User: How can a nanobody grip a surface that mixes water-shy aromatic rings with charged side chains and exposed backbone? My target is a bacterial BsuBI/PstI restriction endonuclease domain-containing protein.

Target: MPDIVIYDSYKEWLFLIEVVTSHGPVSPKRVIELEDFTKECKAGKVYVTAFPDKTEFKKHVADIAWETEVWIAENPDHMIHFNGDRFIGPRN

Starting nanobody: QVQLAETGGGLVQPGGARTLSCAASESIDDIDFMGWYRQAPGKPRELVAEILLGDRTRYGDSLKGRFTISRDNAANTVNLQMNNLAPEDTALYYCNAKLLEEGEFRHYWGQGTQVTVSS

Structure prediction before any mutation:
């Protein structure tokens, strides 16, 4: 189970959020598990790893799956696409 | 600020090989992503290869198998080995670095090094 699940019914987006201190980041292995968990859901999926700060992010950067999102509580107004681009919407 | 300097460009015959190097003003162990992009005349800049901390890599769609990116911590460089070069590989090759700053990845670019594959 992801740590936090949020559904935006207006956009039909499902956010699956892993708090790194609880379960570690959304790794490539974790993406496979989340895809299986959500396979019956037709919403757009957004997989997010949440960190308290930049220091914690740096500890896990090598483990984060490509093309997933990063959120850092220290900078709460930003969600970052993990390839260096800005987040622009859910996976397909 | 991160300053990047590319070397290794030049004229190459078709089928040839070349290694590009990117030297960084900061330790490459402190840079989240480093990579190579290229831009041919009249075309958009495209990803060639990227390496992150922990040495995970990715490559542009049309480039797998011919190009290899690697880190050289002793030289503080990120290198691009290019094999079996064709005229379509002619481009200005840019080194890129990304660091997470204030909730966004900040991009740093080199000046670029020209690779020209003669037809």

Advisor: It has to cover the oily patches while giving polar groups partners to replace the water they lose. Every structure and binding effect here is inferred by computation rather than observed. Numbering runs sequentially along each chain, without an antibody scheme. Swaps are always in the binder, and each variant is built on and compared with the incumbent, the best design so far.

User: In the CDR2 loop, R58 rests on target W66 and pairs with E67; in CDR3, E104 hydrogen-bonds to target H78. Does the R58G, E104F variant bind more tightly?

Advisor: No; predicted binding is weaker, and no reliable pose emerges. Losing either the salt bridge or the hydrogen bond could be responsible.

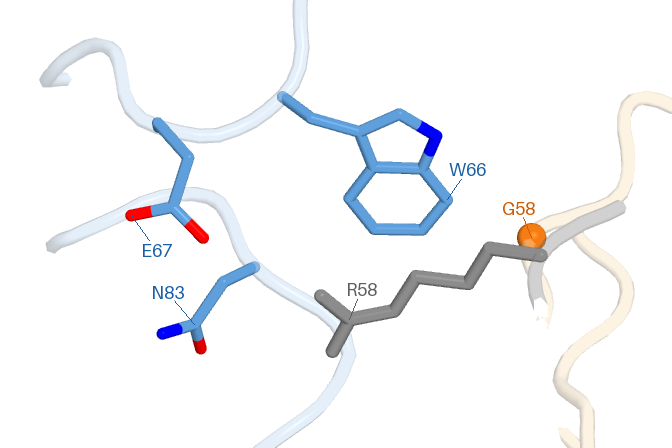
R58G near target W66, E67 and N83, with the old side chain gray, the new orange and target residues blue. Throughout, dashed lines are the polar contacts of just the one model drawn; a bond that most other predictions lack is treated as absent in the text.

User: What is the expected outcome of G54F with L100F? G54 in CDR2 grazes target A62, while L100 in CDR3 lies against target F57 and I72, its backbone hydrogen-bonded to K54.

Advisor: Probably diminished binding. The binder's placement becomes uncertain, perhaps because one or both rings need more room than is available.

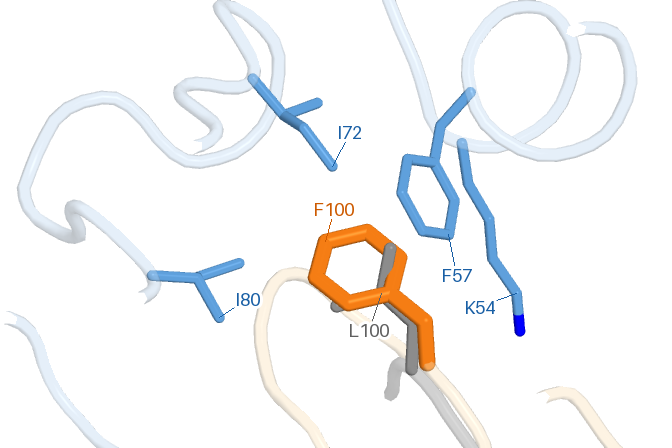
L100F overlaid on the incumbent's pose, near target K54, F57, I72 and I80.

User: L53 in CDR2 touches target V61, and the backbone of G103 in CDR3 hydrogen-bonds to target N75. Would I regret ordering L53I with G103K?

Advisor: Probably; modelled binding gets worse, with no dependable pose. Lysine may suit this spot poorly, though the isoleucine's effect cannot be separated.

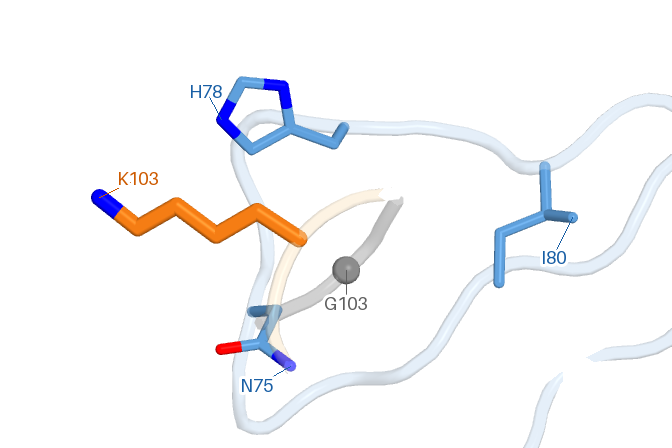
G103K beside target N75, H78 and I80.

User: L52 in CDR2 nestles among target A62, W66 and F82; E102 in CDR3 brushes target N75 and H78. True or false: L52I with E102D weakens binding.

Advisor: False; predicted binding barely shifts. Both replacements keep the same neighbours, presumably because they preserve the chemistry. The starting design remains the incumbent.

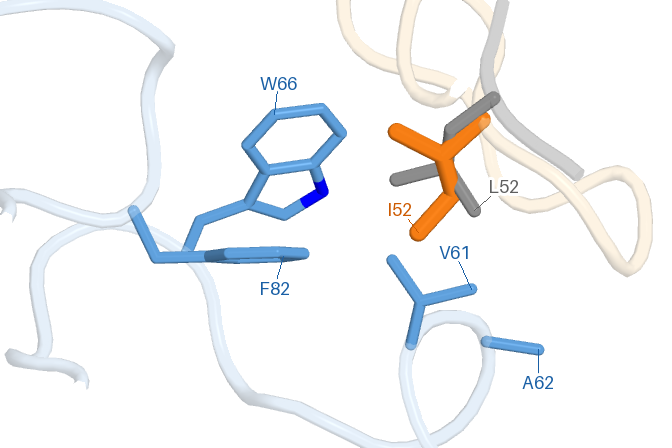
L52I among target V61, A62, W66 and F82.

User: F33 in CDR1 covers target W66, F82 and N83, and L100 meets target F57 and I72. Does the F33S, L100Y variant bind more tightly?

Advisor: No; computed binding is weaker and the pose unresolved. Serine may leave the aromatic patch uncovered, and this is the second losing variant with a ring at binder position 100.

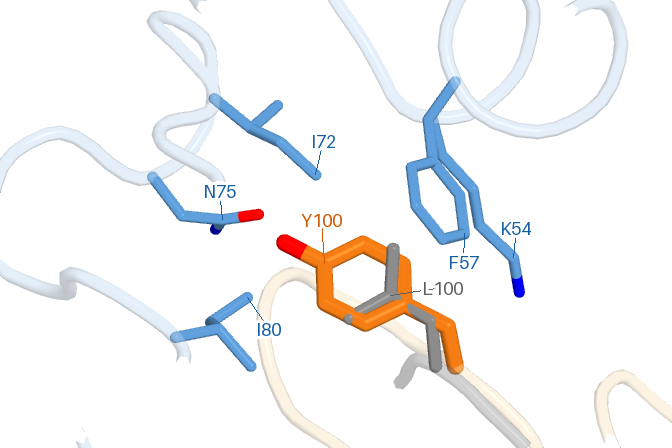
L100Y overlaid on the incumbent's pose, near target F57, I72 and I80.

User: What should I expect from R58K, E101D and E102D? R58 engages target W66 and E67. In CDR3, E101 has no lasting contact and E102 skims target N75 and H78.

Advisor: Probably unchanged binding, so the incumbent stays. The new lysine keeps both the packing and the salt bridge, and binder R56 now also reaches target W66. Either long, positive side chain seems to serve.

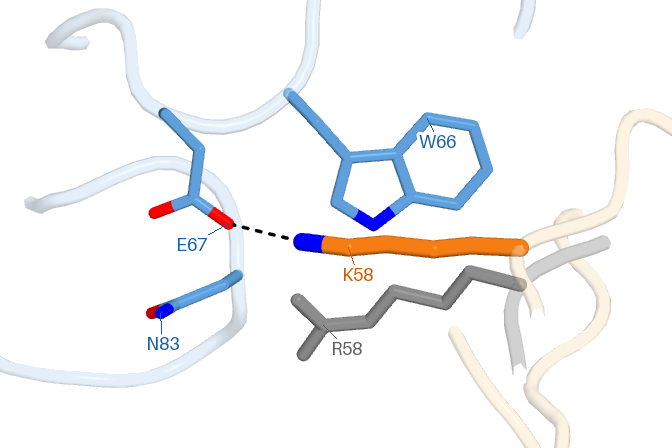
R58K beside target W66, E67 and N83.

User: L53 leans on target V61, and R56 in CDR2 hydrogen-bonds to the backbone of target A62 and I64. Is L53G with R56P an order I'd regret?

Advisor: Probably; predicted binding worsens, without a clear pose. Glycine offers no side chain to pack, while proline cannot donate hydrogen bonds and may distort the loop.

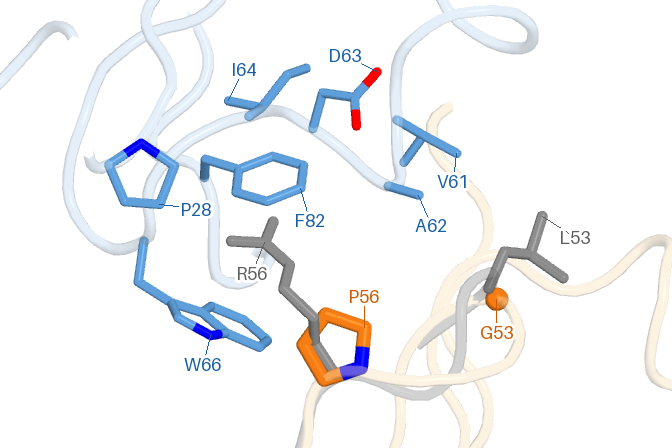
R56P and L53G overlaid on the incumbent's pose, near target V61, A62, I64 and W66.

User: True or false: L53G with R58S, changing the partners of target V61 and of W66 and E67, makes a weaker binder.

Advisor: True, it is predicted to weaken, and its placement is unclear. Both swaps shorten contacting residues, so lost packing and lost charge pairing are both plausible causes.

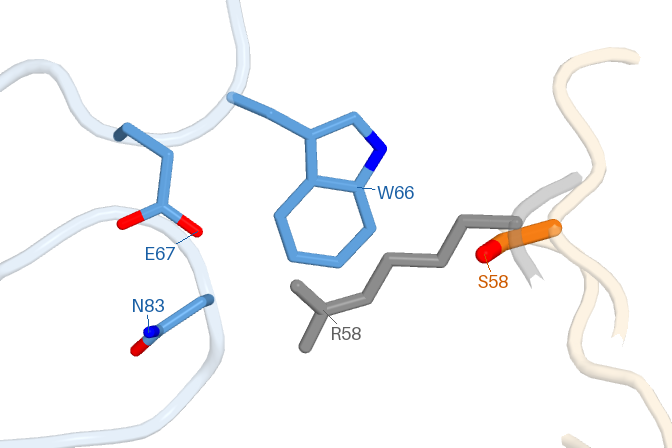
R58S beside target W66, E67 and N83.

User: R58T with E104P replaces the residues facing target W66, E67 and H78. Does that tighten binding?

Advisor: No; modelled binding is weaker, with no settled arrangement. Threonine cannot form the salt bridge, and proline might bend CDR3 unfavorably.

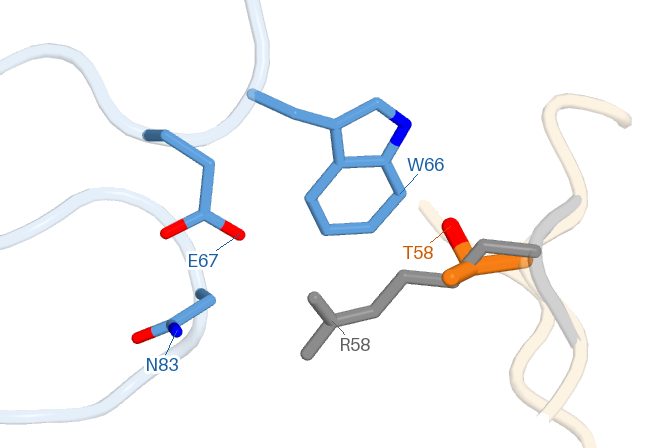
R58T overlaid on the incumbent's pose, near target W66, E67 and N83.

User: What is expected of R56L with G103N? R56 bonds to the target backbone at A62 and I64, and G103 to target N75.

Advisor: Probably diminished binding. There is no trustworthy pose, but leucine's side chain cannot replace arginine's hydrogen bonds. Asparagine's share is unknown.

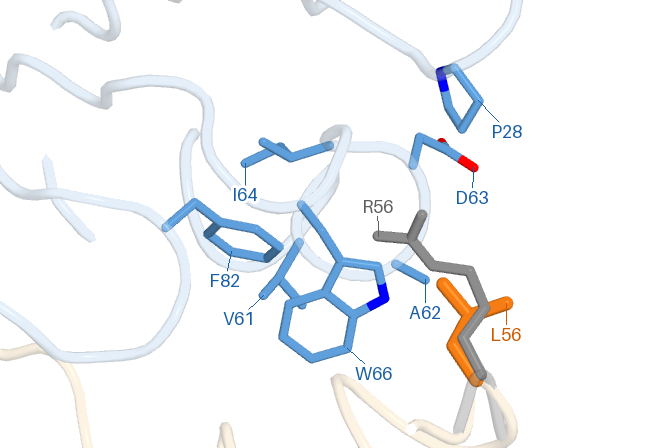
R56L overlaid on the incumbent's pose, near target A62, I64 and W66.

User: E50 in CDR2 just reaches target W66, and L52 sits against target A62, W66 and F82. Would I regret E50D with L52R?

Advisor: Probably; computed binding gets worse and the pose becomes doubtful. A charge in that oily patch is the likelier problem, although the shorter acid may contribute.

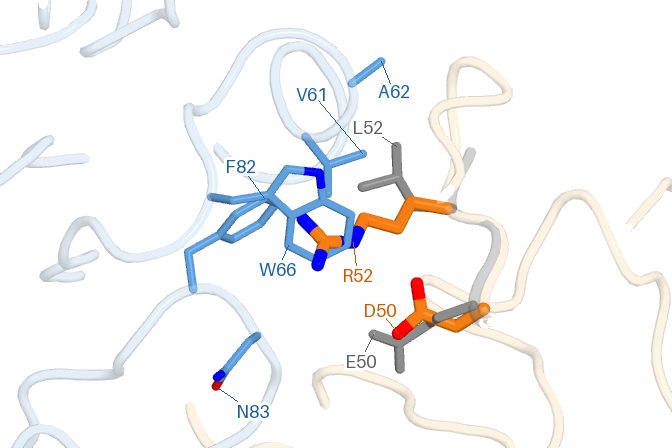
L52R and E50D overlaid on the incumbent's pose, near target A62, W66 and F82.

User: R58 contacts target W66 and E67, and L100 contacts target F57 and I72. True or false: R58K with L100G weakens binding.

Advisor: True, predicted binding weakens, with no convincing pose. Lysine is tolerated in the earlier R58K variant, so suspicion falls on glycine, which removes hydrophobic bulk and may loosen CDR3.

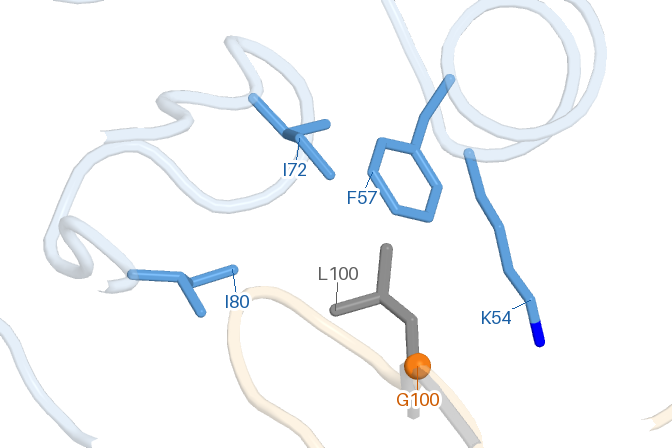
L100G overlaid on the incumbent's pose, near target F57, I72 and I80.

User: With L53 against target V61 and G103 bonded to target N75, does swapping in L53I and G103Y tighten binding?

Advisor: Yes, it is predicted to bind more tightly, and both swaps enter the new incumbent. Y103 lies across target I72, E74 and N75 and hydrogen-bonds to E74, while I53 only grazes target V61. Binder E50 and R56 gain contacts with target W66. In exchange, binder D30 and L100 lose their backbone hydrogen bonds, and L100 leaves target I72.

The losing G103K variant also carries L53I, so tyrosine makes the difference between them, probably by offering both a flat surface and a hydroxyl.

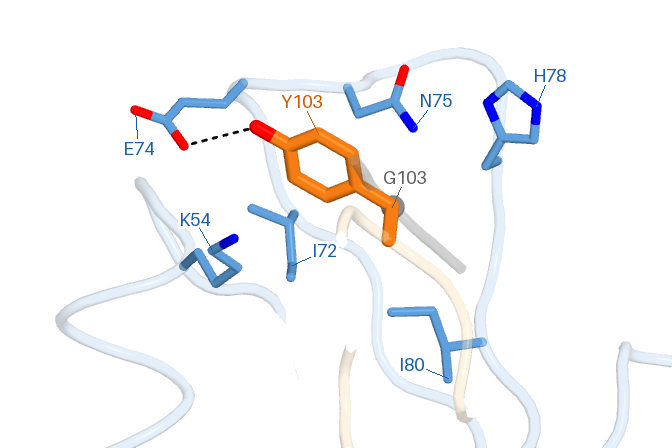
G103Y beside target K54, I72, E74 and N75.

User: What should L52P, G54A and F105W do? L52 touches target A62, W66 and F82, G54 skims target A62, and F105 in CDR3 fits against target F57, I80, F82 and G84.

Advisor: Probably greatly diminish binding; no credible pose remains. Proline may deform CDR2, or tryptophan may overfill its space, but the three effects are entangled.

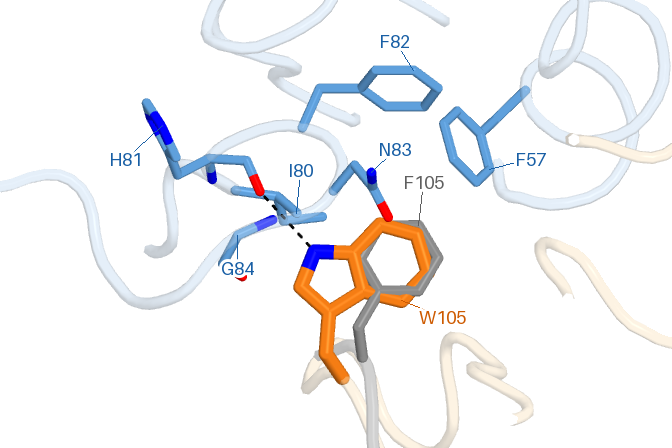
F105W among target F57, I80, F82 and G84.

User: F33 covers target W66 and F82, and Y103 spans target I72, E74 and N75. Would I regret F33H with Y103D?

Advisor: Probably; modelled binding is far worse and the placement unreliable. Aspartate removes a ring and may repel target E74, while histidine makes a more polar cover for the aromatic patch.

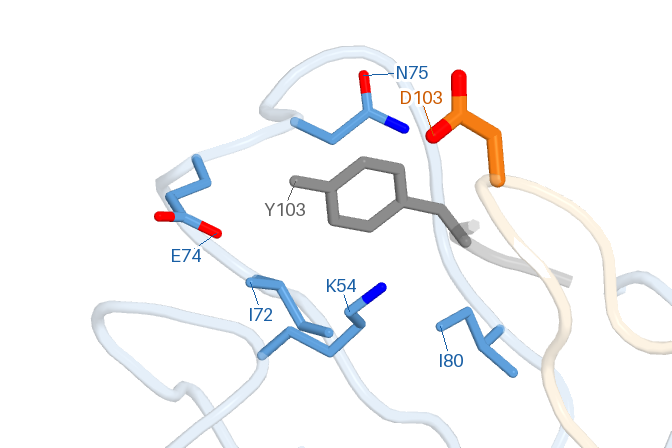
Y103D overlaid on the incumbent's pose, near target I72, E74 and N75.

User: I53 brushes target V61; R56 touches target P28 and W66 and bonds to A62 and I64; R58 engages target W66 and E67. True or false: I53L, R56K and R58N together weaken binding.

Advisor: True, predicted binding is much weaker, with no firm pose. Leucine merely restores the starting residue, so I suspect the arginine swaps: asparagine lacks the charge, and lysine lacks arginine's broad hydrogen-bonding tip.

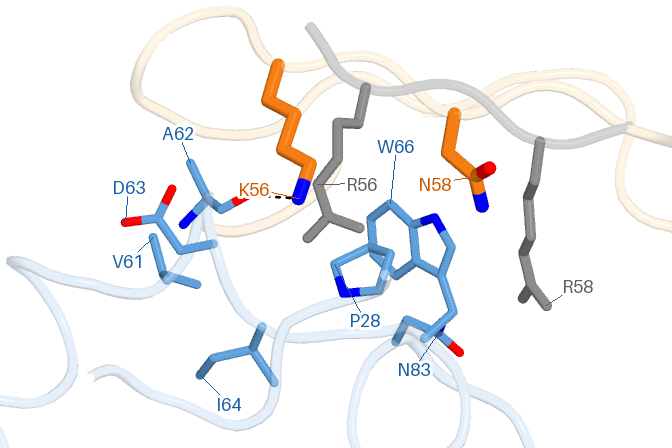
R56K and R58N near target P28, A62, I64 and W66.

User: L100 now rests on target K54 and F57, and E102 grazes target K54. Does the L100M, E102D variant bind more tightly?

Advisor: Yes, computed binding is tighter, making this the incumbent. M100 keeps both neighbours and adds target I80, while D102 stays peripheral. Flexible, unbranched methionine may reach where leucine cannot. It is the likelier contributor, since E102D also appears in two neutral variants, though neither swap is tested alone.

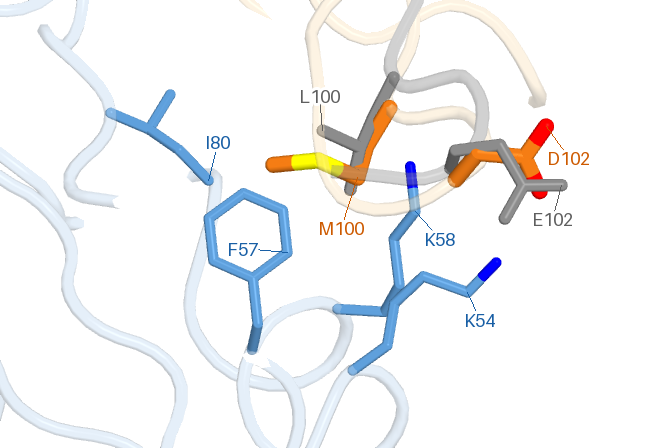
L100M and E102D near target K54, F57, K58 and I80.

User: What is the expected outcome of L99K, E104D and H107D, all in CDR3? L99 has no lasting contact, E104 now only brushes target H78, and H107 touches target G84 and bonds to its backbone.

Advisor: Probably improved binding, and all three join the incumbent. D104 hydrogen-bonds to target H78, while K99 and D107 make no stable contact. Binder E50 and F105 gain contacts with target N83, binder K98 loses its bond to that residue's backbone, and M100 leaves target K54. The shorter acid may align better with the histidine, but these mixed changes do not fully explain the gain.

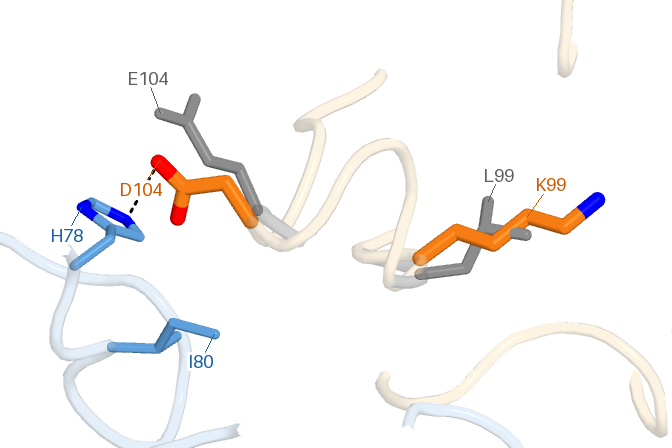
E104D and L99K, shown with target H78 and I80.

User: R58 still meets target W66 and E67, and Y103 contacts target K54, I72, E74 and N75. Would I regret R58A with Y103R?

Advisor: Probably; predicted binding falls sharply, leaving no dependable pose. Alanine gives up the salt bridge, and arginine may not reproduce tyrosine's packing despite the nearby acid.

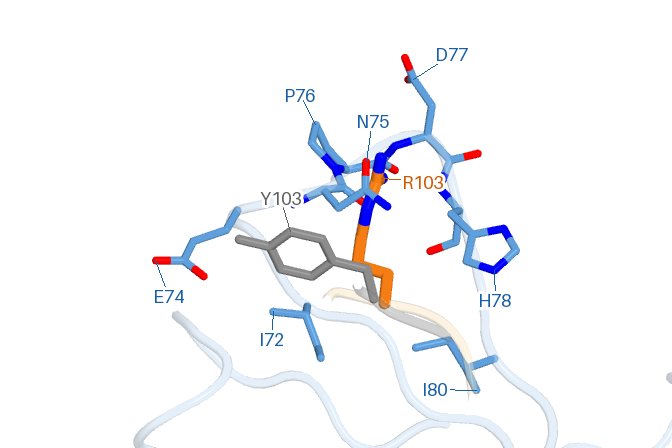
Y103R overlaid on the incumbent's pose, near target I72, E74 and N75.

User: Which design is best overall, and what does this target want?

Advisor: The best carries L53I, L99K, L100M, E102D, G103Y, E104D and H107D. It is predicted to bind far better than the start, with moderate confidence in its modelled interface.

Final design: QVQLAETGGGLVQPGGARTLSCAASESIDDIDFMGWYRQAPGKPRELVAEILIGDRTRYGDSLKGRFTISRDNAANTVNLQMNNLAPEDTALYYCNAKKMEDYDFRDYWGQGTQVTVSS

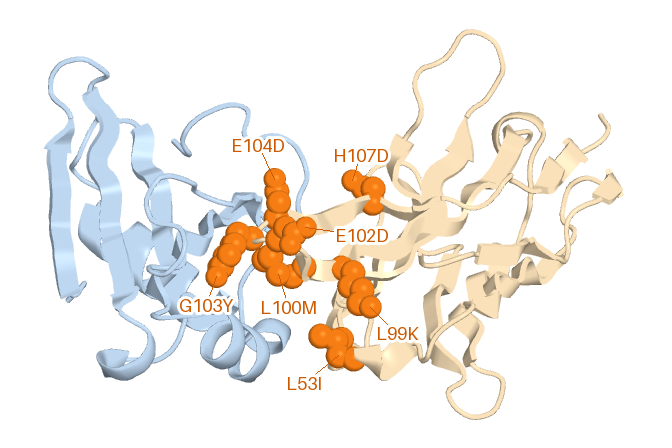
The final complex, with the target pale blue, the binder pale orange and side chains differing from the start as orange spheres.

The predictions favor hydrophobic cover for two adjoining patches. Binder F33 and leucine or isoleucine at 52 cover target W66 and F82, while binder M100 and F105 cover target F57 and I80. Beside them, tyrosine at binder 103 packs against target I72 and hydrogen-bonds to E74.

Around this core, they favor matched polar partners: arginine at binder 56 for the backbone of target A62 and I64, arginine or lysine at binder 58 for target E67, and aspartate at binder 104 for target H78. Binder D32 and K98 form salt bridges with target K58 and D85 respectively, though neither is varied, and binder E50 hydrogen-bonds to target W66 and N83.

Because the swaps come in groups, what to avoid is less certain. The predictions disfavor variants with small, uncharged residues at binder 58, glycine or rings at 100, charges at 52 or 103, more polar residues at 33, extra bulk at 105, or prolines at contacting loop positions.